User: The target is the glutamate mutase sigma subunit from Alphaproteobacteria.

Target sequence: MVDNAALPRATGAAINKTLITGVIGSDTHIVGNRILSIALENAGFKVIALGALTPAADFIKAAIETAADAILVSSLYGLGELDCRGFREQCIEAGLDDILLYVGGNLVVGKRSWEETERTFLGMGFDRAFPPGTRTDAVIDALNCDFTTRSALVSST

Starting nanobody, numbered sequentially along the chain: QVQLQESGGGLVQAGGSLRLSCAASGTILRGLVMGWYRQAPGKQREWVAGILSKGSAGYADFVKGRFTISRDNAKNTVFLQMNSLKPEDTAVYYCNRVGINYDGSGFPWGKGTQVTVSS

Folding the sequences together gives this model.
Amino acid sequence: MVDNAALPRATGAAINKTLITGVIGSDTHIVGNRILSIALENAGFKVIALGALTPAADFIKAAIETAADAILVSSLYGLGELDCRGFREQCIEAGLDDILLYVGGNLVVGKRSWEETERTFLGMGFDRAFPPGTRTDAVIDALNCDFTTRSALVSST
Amino acid sequence: QVQLQESGGGLVQAGGSLRLSCAASGTILRGLVMGWYRQAPGKQREWVAGILSKGSAGYADFVKGRFTISRDNAKNTVFLQMNSLKPEDTAVYYCNRVGINYDGSGFPWGKGTQVTVSS
Repeated sequence: MVDNAALPRATGAAINKTLITGVIGSDTHIVGNRILSIALENAGFKVIALGALTPAADFIKAAIETAADAILVSSLYGLGELDCRGFREQCIEAGLDDILLYVGGNLVVGKRSWEETERTFLGMGFDRAFPPGTRTDAVIDALNCDFTTRSALVSST
Repeated sequence: QVQLQESGGGLVQAGGSLRLSCAASGTILRGLVMGWYRQAPGKQREWVAGILSKGSAGYADFVKGRFTISRDNAKNTVFLQMNSLKPEDTAVYYCNRVGINYDGSGFPWGKGTQVTVSS
């Protein structure tokens, strides 16, 4: 048995958090994103899964309509850098300041190192970038840490 | 390429005040959680304060009530107002985005700005 849903459901960080997932741009590869969405739901998050072929504006519209706490972008076809350019700026223009933004998948172009690729996406305003093969539990752990950090800053007086 | 430039440090007597600035190029700070860190000689860099894009802020216990973090998103700048300074506040001060467990590893570190508080 690989599913121990009782442990994630017993922790409090995921409670009442809404996540938007999807595969950005013209990318039709959906299986990994669907697996991620299921794992996030099993961890106790409310997930709005947009599926494949999702333009940046649709992520943002969904985040507004659902009052989402984070947007998780998948890019598997090699166009992630182009498709994600300007994403944080669009979030800001829509009033989604401080929304968590994650990106993952086949992000490396050509012979670039992961370190160079990560810097590029962080410089675009993503909070985290994940290399290919990142386990879903690592993404869940990152979300819990980032939500905890954000809650501590909001509650300080 | 993201570059962070800290300024506003200097030598000040205990009880004095300084205002630090952090200017960024190569990124837009609005929308990001930003923080100040400090490193005294022979010690690890430690988190001092953090601020959300919309202005909610948190502070390490050793600076609560004395330091105020703020931001001007239009100027792409973050500030640290430091009042009631103590010799123990002597350190190089750095800005960065706030990451996992308050780790400031999101952007390349700048050179920092030296704050020296004499007794």

Model: All structures and binding effects here are presumably reasonable computed guesses, not measurements.

User: What does K54S+Y102L do to the nanobody?

Model: In CDR2, Lys54 contacts target Gly95, Asp97 and Asp98; in CDR3, Tyr102 rests on target Thr149. The modelled interface deteriorates, and no reliable pose emerges, so neither replacement can be singled out.

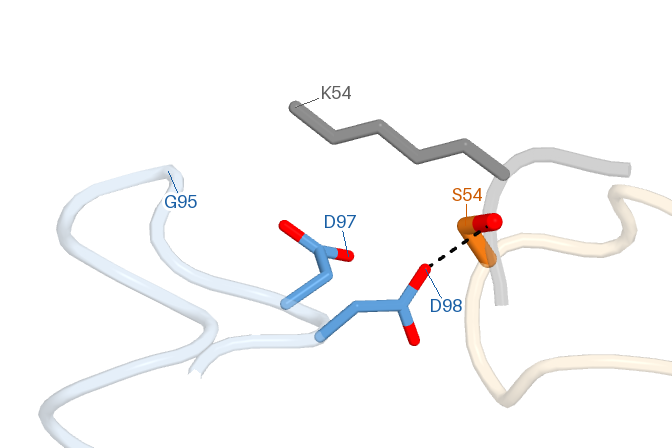
K54S near target Gly95, Asp97 and Asp98, with the old side chain gray, the new one orange and target residues blue. Each close-up shows one of several predicted models, with close polar atoms joined by dashes; only those that persist from model to model count as bonds in the text.

User: What about G26L+R30W in CDR1?

Model: Gly26 grazes target Gly123, while Arg30 lies against target Ile92 and forms a salt bridge with Asp97. This design is expected to be a much weaker binder. Its placement is uncertain, but tryptophan cannot supply that charge pairing.

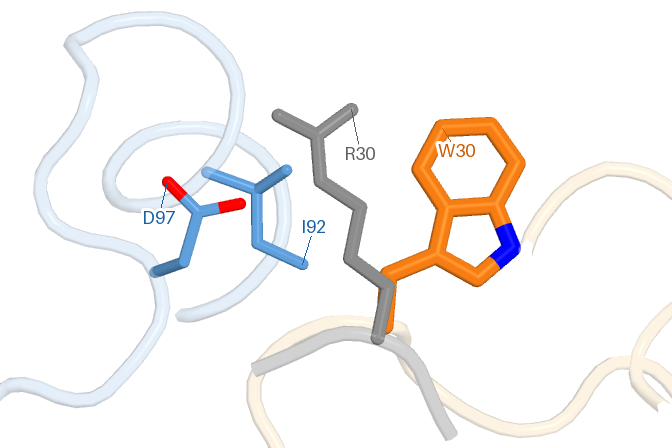
R30W near target Ile92 and Asp97.

User: And L52F+R97L?

Model: Leu52 in CDR2 touches target Leu153. Arg97 in CDR3 hydrogen-bonds to the target backbone at Leu122 and Phe126 and pairs with Asp127. The modelled interface deteriorates sharply, leaving no dependable pose. Leucine cannot make those polar bonds, and phenylalanine may fit poorly.

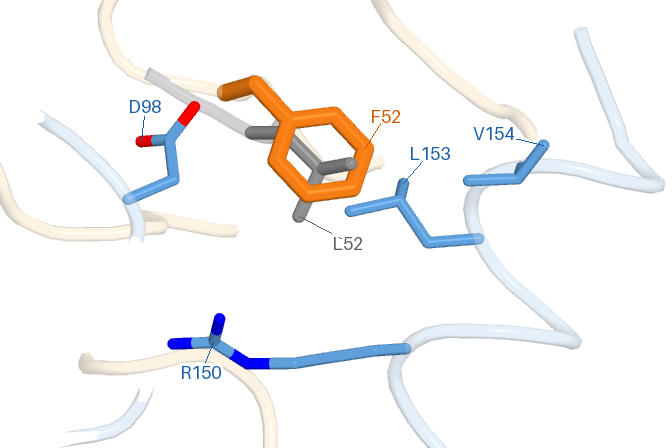
L52F near target Asp98, Arg150, Leu153 and Val154.

User: How does L52M+S105G fare?

Model: Leu52 leans on target Leu153, and Ser105 in CDR3 has no lasting contact. The modelled interface improves, making this the best design so far. Met52 reaches target Asp98, Arg150, Leu153 and Val154, while Gly105 makes no steady contact. Flexible methionine plausibly follows this helical surface better, though its effect is not isolated.

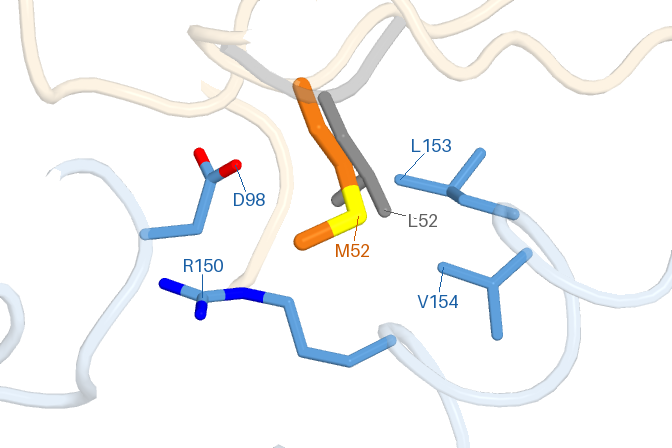
L52M near target Asp98, Arg150, Leu153 and Val154.

User: Building on that, what of M52E+S56M?

Model: Met52 covers that patch, and Ser56 hydrogen-bonds to the backbone of target Leu153. A much weaker binder is expected, with no trustworthy pose. Glutamate probably suits neither the greasy helix face nor the target's acidic Asp98.

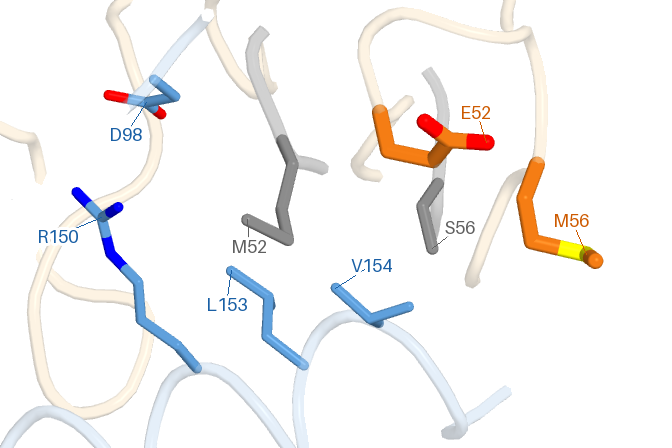
M52E+S56M near target Asp98, Arg150, Leu153 and Val154.

User: What happens with N101P+G106S in CDR3?

Model: Asn101 has no stable contact, and Gly106 brushes target Leu122. The modelled interface deteriorates. Pro101 stays uninvolved, Ser106 skims target Arg119 and Leu122, and binder Tyr102 leaves target Thr149. Both replacements restrict the backbone, perhaps reshaping the loop.

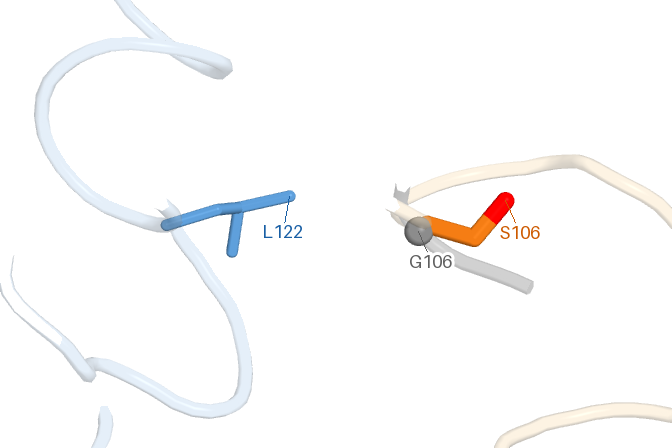
G106S near target Leu122.

User: And G50W+R97E?

Model: Gly50 in CDR2 just reaches target Leu153; Arg97 bonds to target Phe126 and Asp127. The modelled interface deteriorates severely, and the pose is unresolved. Glutamate likely repels Asp127, and tryptophan may crowd the helix.

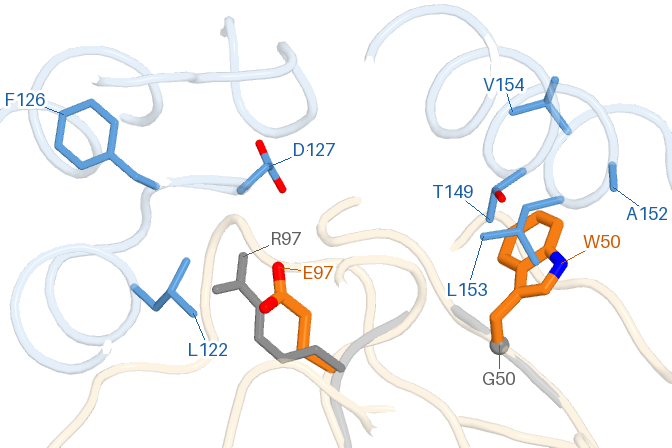
G50W+R97E laid onto the earlier design's pose, near target Leu122, Phe126, Asp127, Thr149, Ala152, Leu153 and Val154.

User: What about G58S+R97K?

Model: Gly58 in CDR2 grazes target Leu153, and Arg97 holds target Phe126 and Asp127. This is expected to be a weaker binder. Ser58 touches Leu153 and hydrogen-bonds to target Ser156, and contacts shift around CDR1 and CDR2. Lys97 keeps the Phe126 bond but loses the salt bridge, suggesting that arginine's forked tip matters beyond its charge.

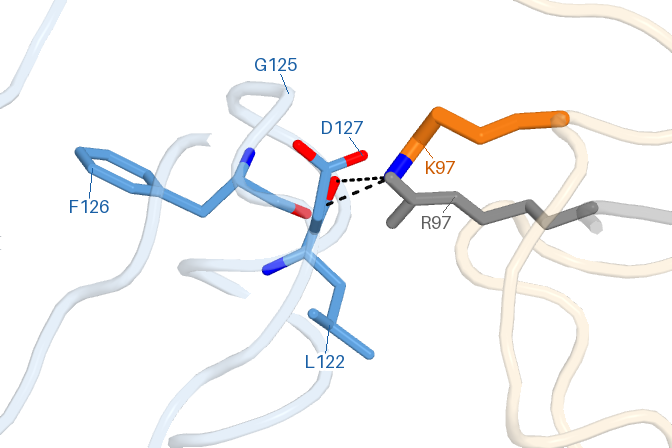
R97K near target Leu122, Gly125, Phe126 and Asp127.

User: How about K54R+F107G?

Model: Lys54 contacts target Asp97 and Asp98, and Phe107 in CDR3 sits against target Leu122. The modelled interface deteriorates greatly. Arg54 gains a salt bridge to Asp97 but loses the backbone bond to Asp98, while Gly107 makes no steady contact. Uncovering hydrophobic Leu122 may outweigh the new charge pair.

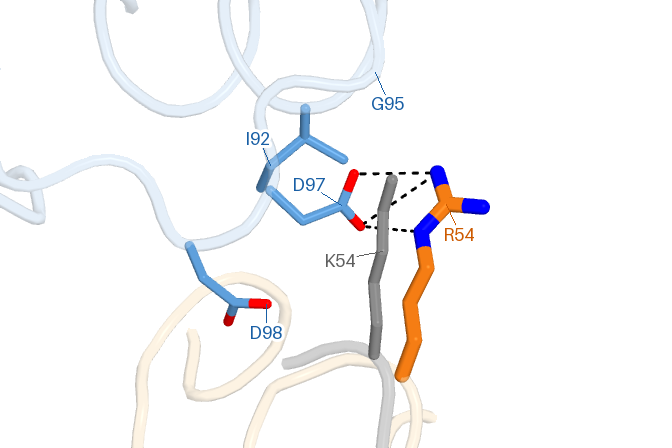
K54R near target Ile92, Gly95, Asp97 and Asp98.

User: What does L32Y+S53P do?

Model: Leu32 in CDR1 rests on target Gly125. Ser53 in CDR2 touches target Asp97 and bonds to Asp98 through its backbone. A far weaker binder is expected, without a credible pose. Proline may distort that backbone, and tyrosine may be too large.

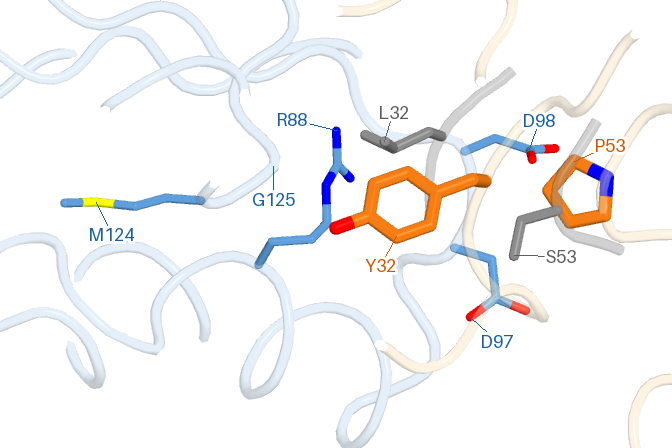
L32Y+S53P near target Arg88, Asp97, Asp98, Met124 and Gly125.

User: And S53W+F107L?

Model: Ser53 adjoins target Asp97 and Asp98, and Phe107 covers target Leu122. The modelled interface deteriorates markedly, with no settled pose. Tryptophan may overfill a polar spot, while leucine offers Leu122 less surface.

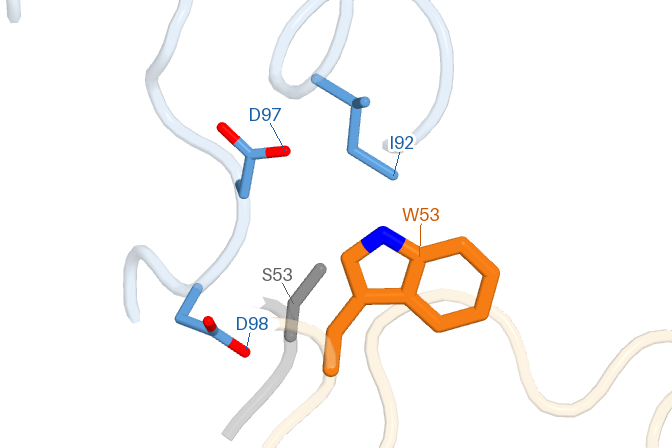
S53W near target Ile92, Asp97 and Asp98.

User: What about S53F+R97G?

Model: Ser53 meets the same aspartates, and Arg97 grips target Phe126 and Asp127. This design is expected to bind far more weakly. No pose is reliable, but losing arginine's bonds and putting a greasy ring beside acids could both contribute.

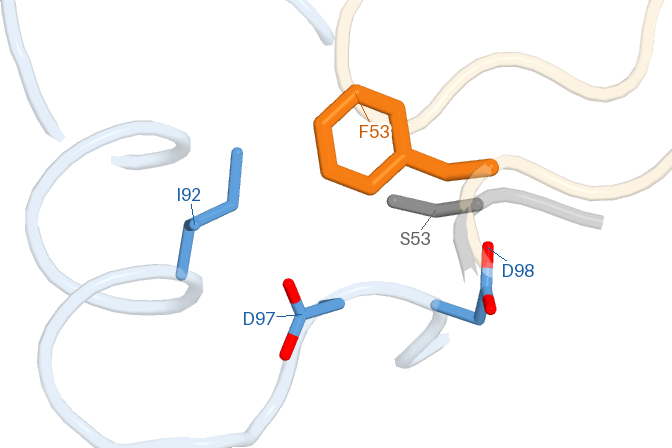
S53F near target Ile92, Asp97 and Asp98.

User: How does K54S+S56P fare?

Model: Lys54 touches target Asp97 and Asp98, and Ser56 bonds to the backbone of target Leu153. A stronger binder is expected, and this becomes the best design so far. Ser54 hydrogen-bonds to Asp98 through both backbone and side chain, while Pro56 nestles against target Val154 and may stiffen CDR2. Ser54 is thus acceptable here, hinting that Y102L hurt the first design, although the surrounding residues differ.

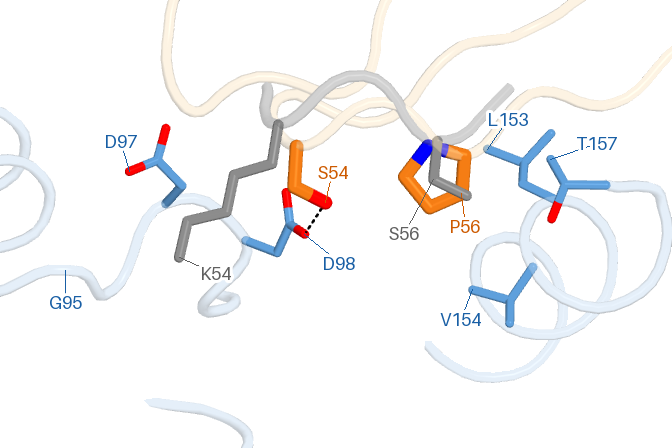
K54S+S56P near target Gly95, Asp97, Asp98, Leu153, Val154 and Thr157.

User: With those kept, what of L32H+A57P?

Model: Leu32 lies on target Gly125, and Ala57 in CDR2 skims target Leu153, Ser156 and Thr157. The modelled interface deteriorates steeply, and placement is uncertain. Histidine may fit worse than leucine, or consecutive prolines may strain the loop.

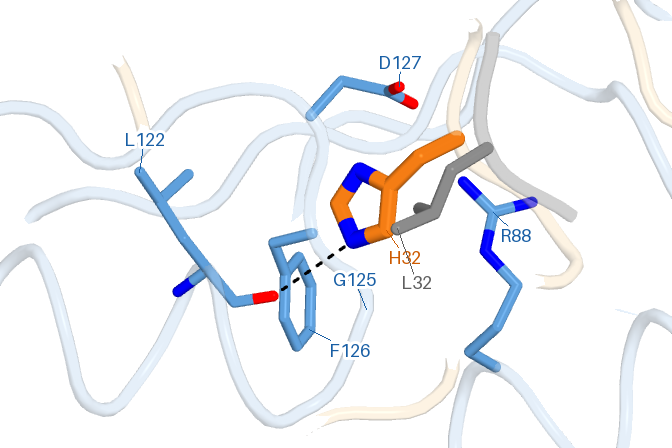
L32H near target Arg88, Leu122, Gly125, Phe126 and Asp127.

User: And M52N+Y59N?

Model: Met52 contacts target Asp98, Arg150 and Leu153; Tyr59 in CDR2 has no steady partner. The expectation is a much weaker binder, lacking a convincing pose. Short, polar asparagine probably cannot replace methionine's packing.

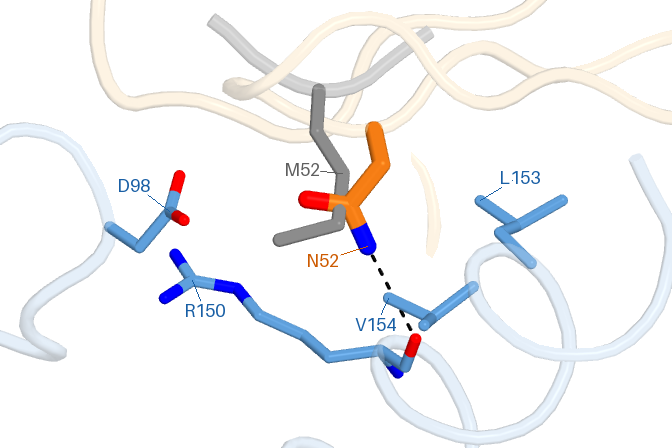
M52N near target Asp98, Arg150, Leu153 and Val154.

User: What happens with G26F+S53V?

Model: Gly26 brushes target Gly123, and Ser53 now hydrogen-bonds to both target Asp97 and Asp98. The modelled interface deteriorates considerably. Phe26 finds no partner, and Val53 keeps the backbone bond to Asp98 but has no hydroxyl for Asp97. The pose shifts and binder Arg30 loses target Ile92 and Asp97, which likely adds to the cost.

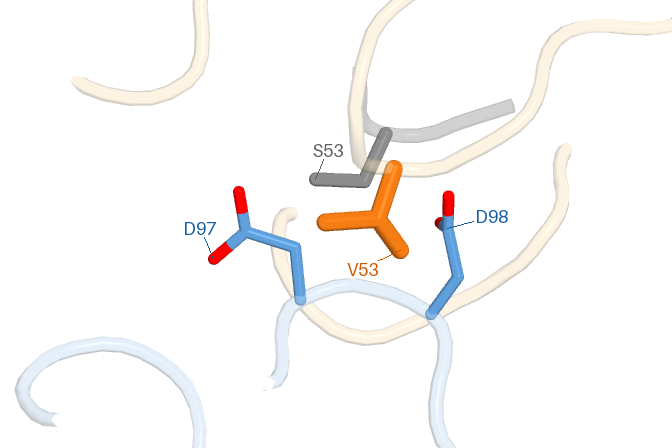
S53V near target Asp97 and Asp98.

User: What about S54A+Y59N?

Model: Ser54 bonds twice to target Asp98, while Tyr59 has no lasting contact. This is expected to be a weaker binder. Ala54 retains only the backbone bond, Asn59 stays uninvolved, and binder Ser53 loses its bond to target Asp97, suggesting the serines work together. Since Y59N is shared, the earlier, larger drop points toward M52N.

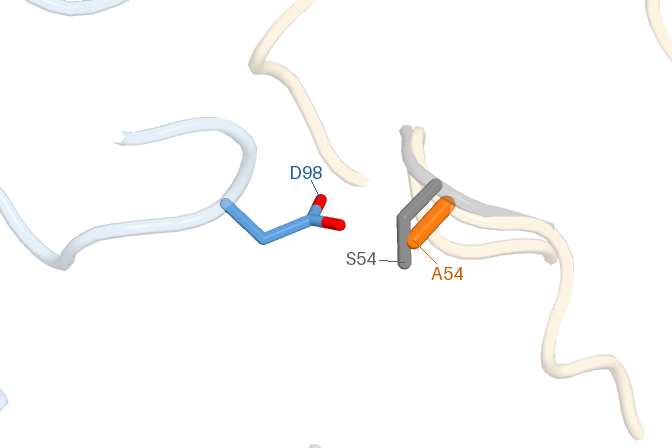
S54A near target Asp98.

User: And I100Y+G105H?

Model: In CDR3, Ile100 touches target Arg128 and Cys145, and Gly105 grazes target Leu122. The modelled interface improves, giving a new best design so far. Tyr100 and His105 both hydrogen-bond to target Glu118, and Tyr100 also lies against Leu122 and Arg128. Polar rings plausibly suit this mix of charged and greasy surface. Framework Tyr37 and Arg45 also gain contact with target Val2.

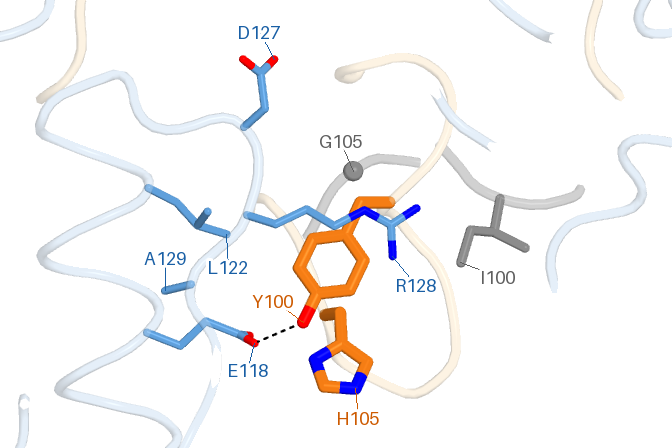
I100Y+G105H, with the old binder laid onto the new pose, near target Glu118, Leu122, Asp127, Arg128 and Ala129.

User: Which design is best overall?

Model: That last one, carrying L52M+K54S+S56P+I100Y+S105H relative to the start. It is expected to be a much stronger binder than the original, and its interface is confidently modelled.

Final sequence: QVQLQESGGGLVQAGGSLRLSCAASGTILRGLVMGWYRQAPGKQREWVAGIMSSGPAGYADFVKGRFTISRDNAKNTVFLQMNSLKPEDTAVYYCNRVGYNYDGHGFPWGKGTQVTVSS

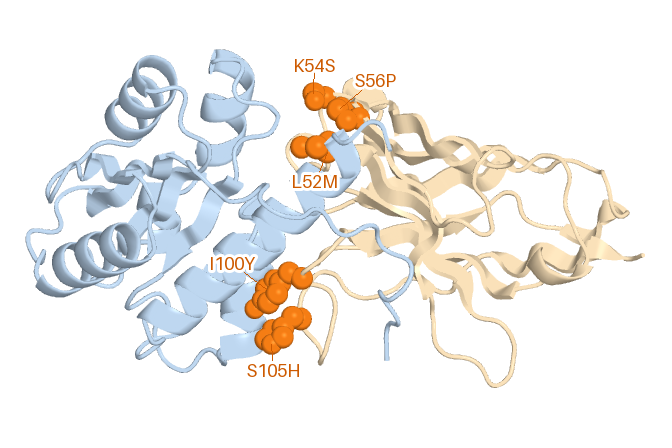
The whole final complex, with the target pale blue, the binder pale orange and side chains differing from the start as orange spheres.

User: What does this target want from a binder?

Model: The predictions favor arginine at binder position 97, joining target Asp127 to the nearby backbone, and small hydroxyl side chains at 53 and 54 for target Asp97 and Asp98, with binder Arg30 alongside. They favor flexible, hydrophobic Met52 and compact Pro56 against the target helix bearing Leu153 and Val154. In CDR3, they favor hydrogen-bonding rings at 100 and 105 for target Glu118, and Phe107 over target Leu122. The framework adds contacts with the target's N-terminal loop, notably through Trp47.

They disfavor replacing binder Arg97, even with lysine, polar residues at 52, bulky or nonpolar ones at 53, rings at 32, and shrinking Phe107. Because replacements come in pairs, each preference remains an inference.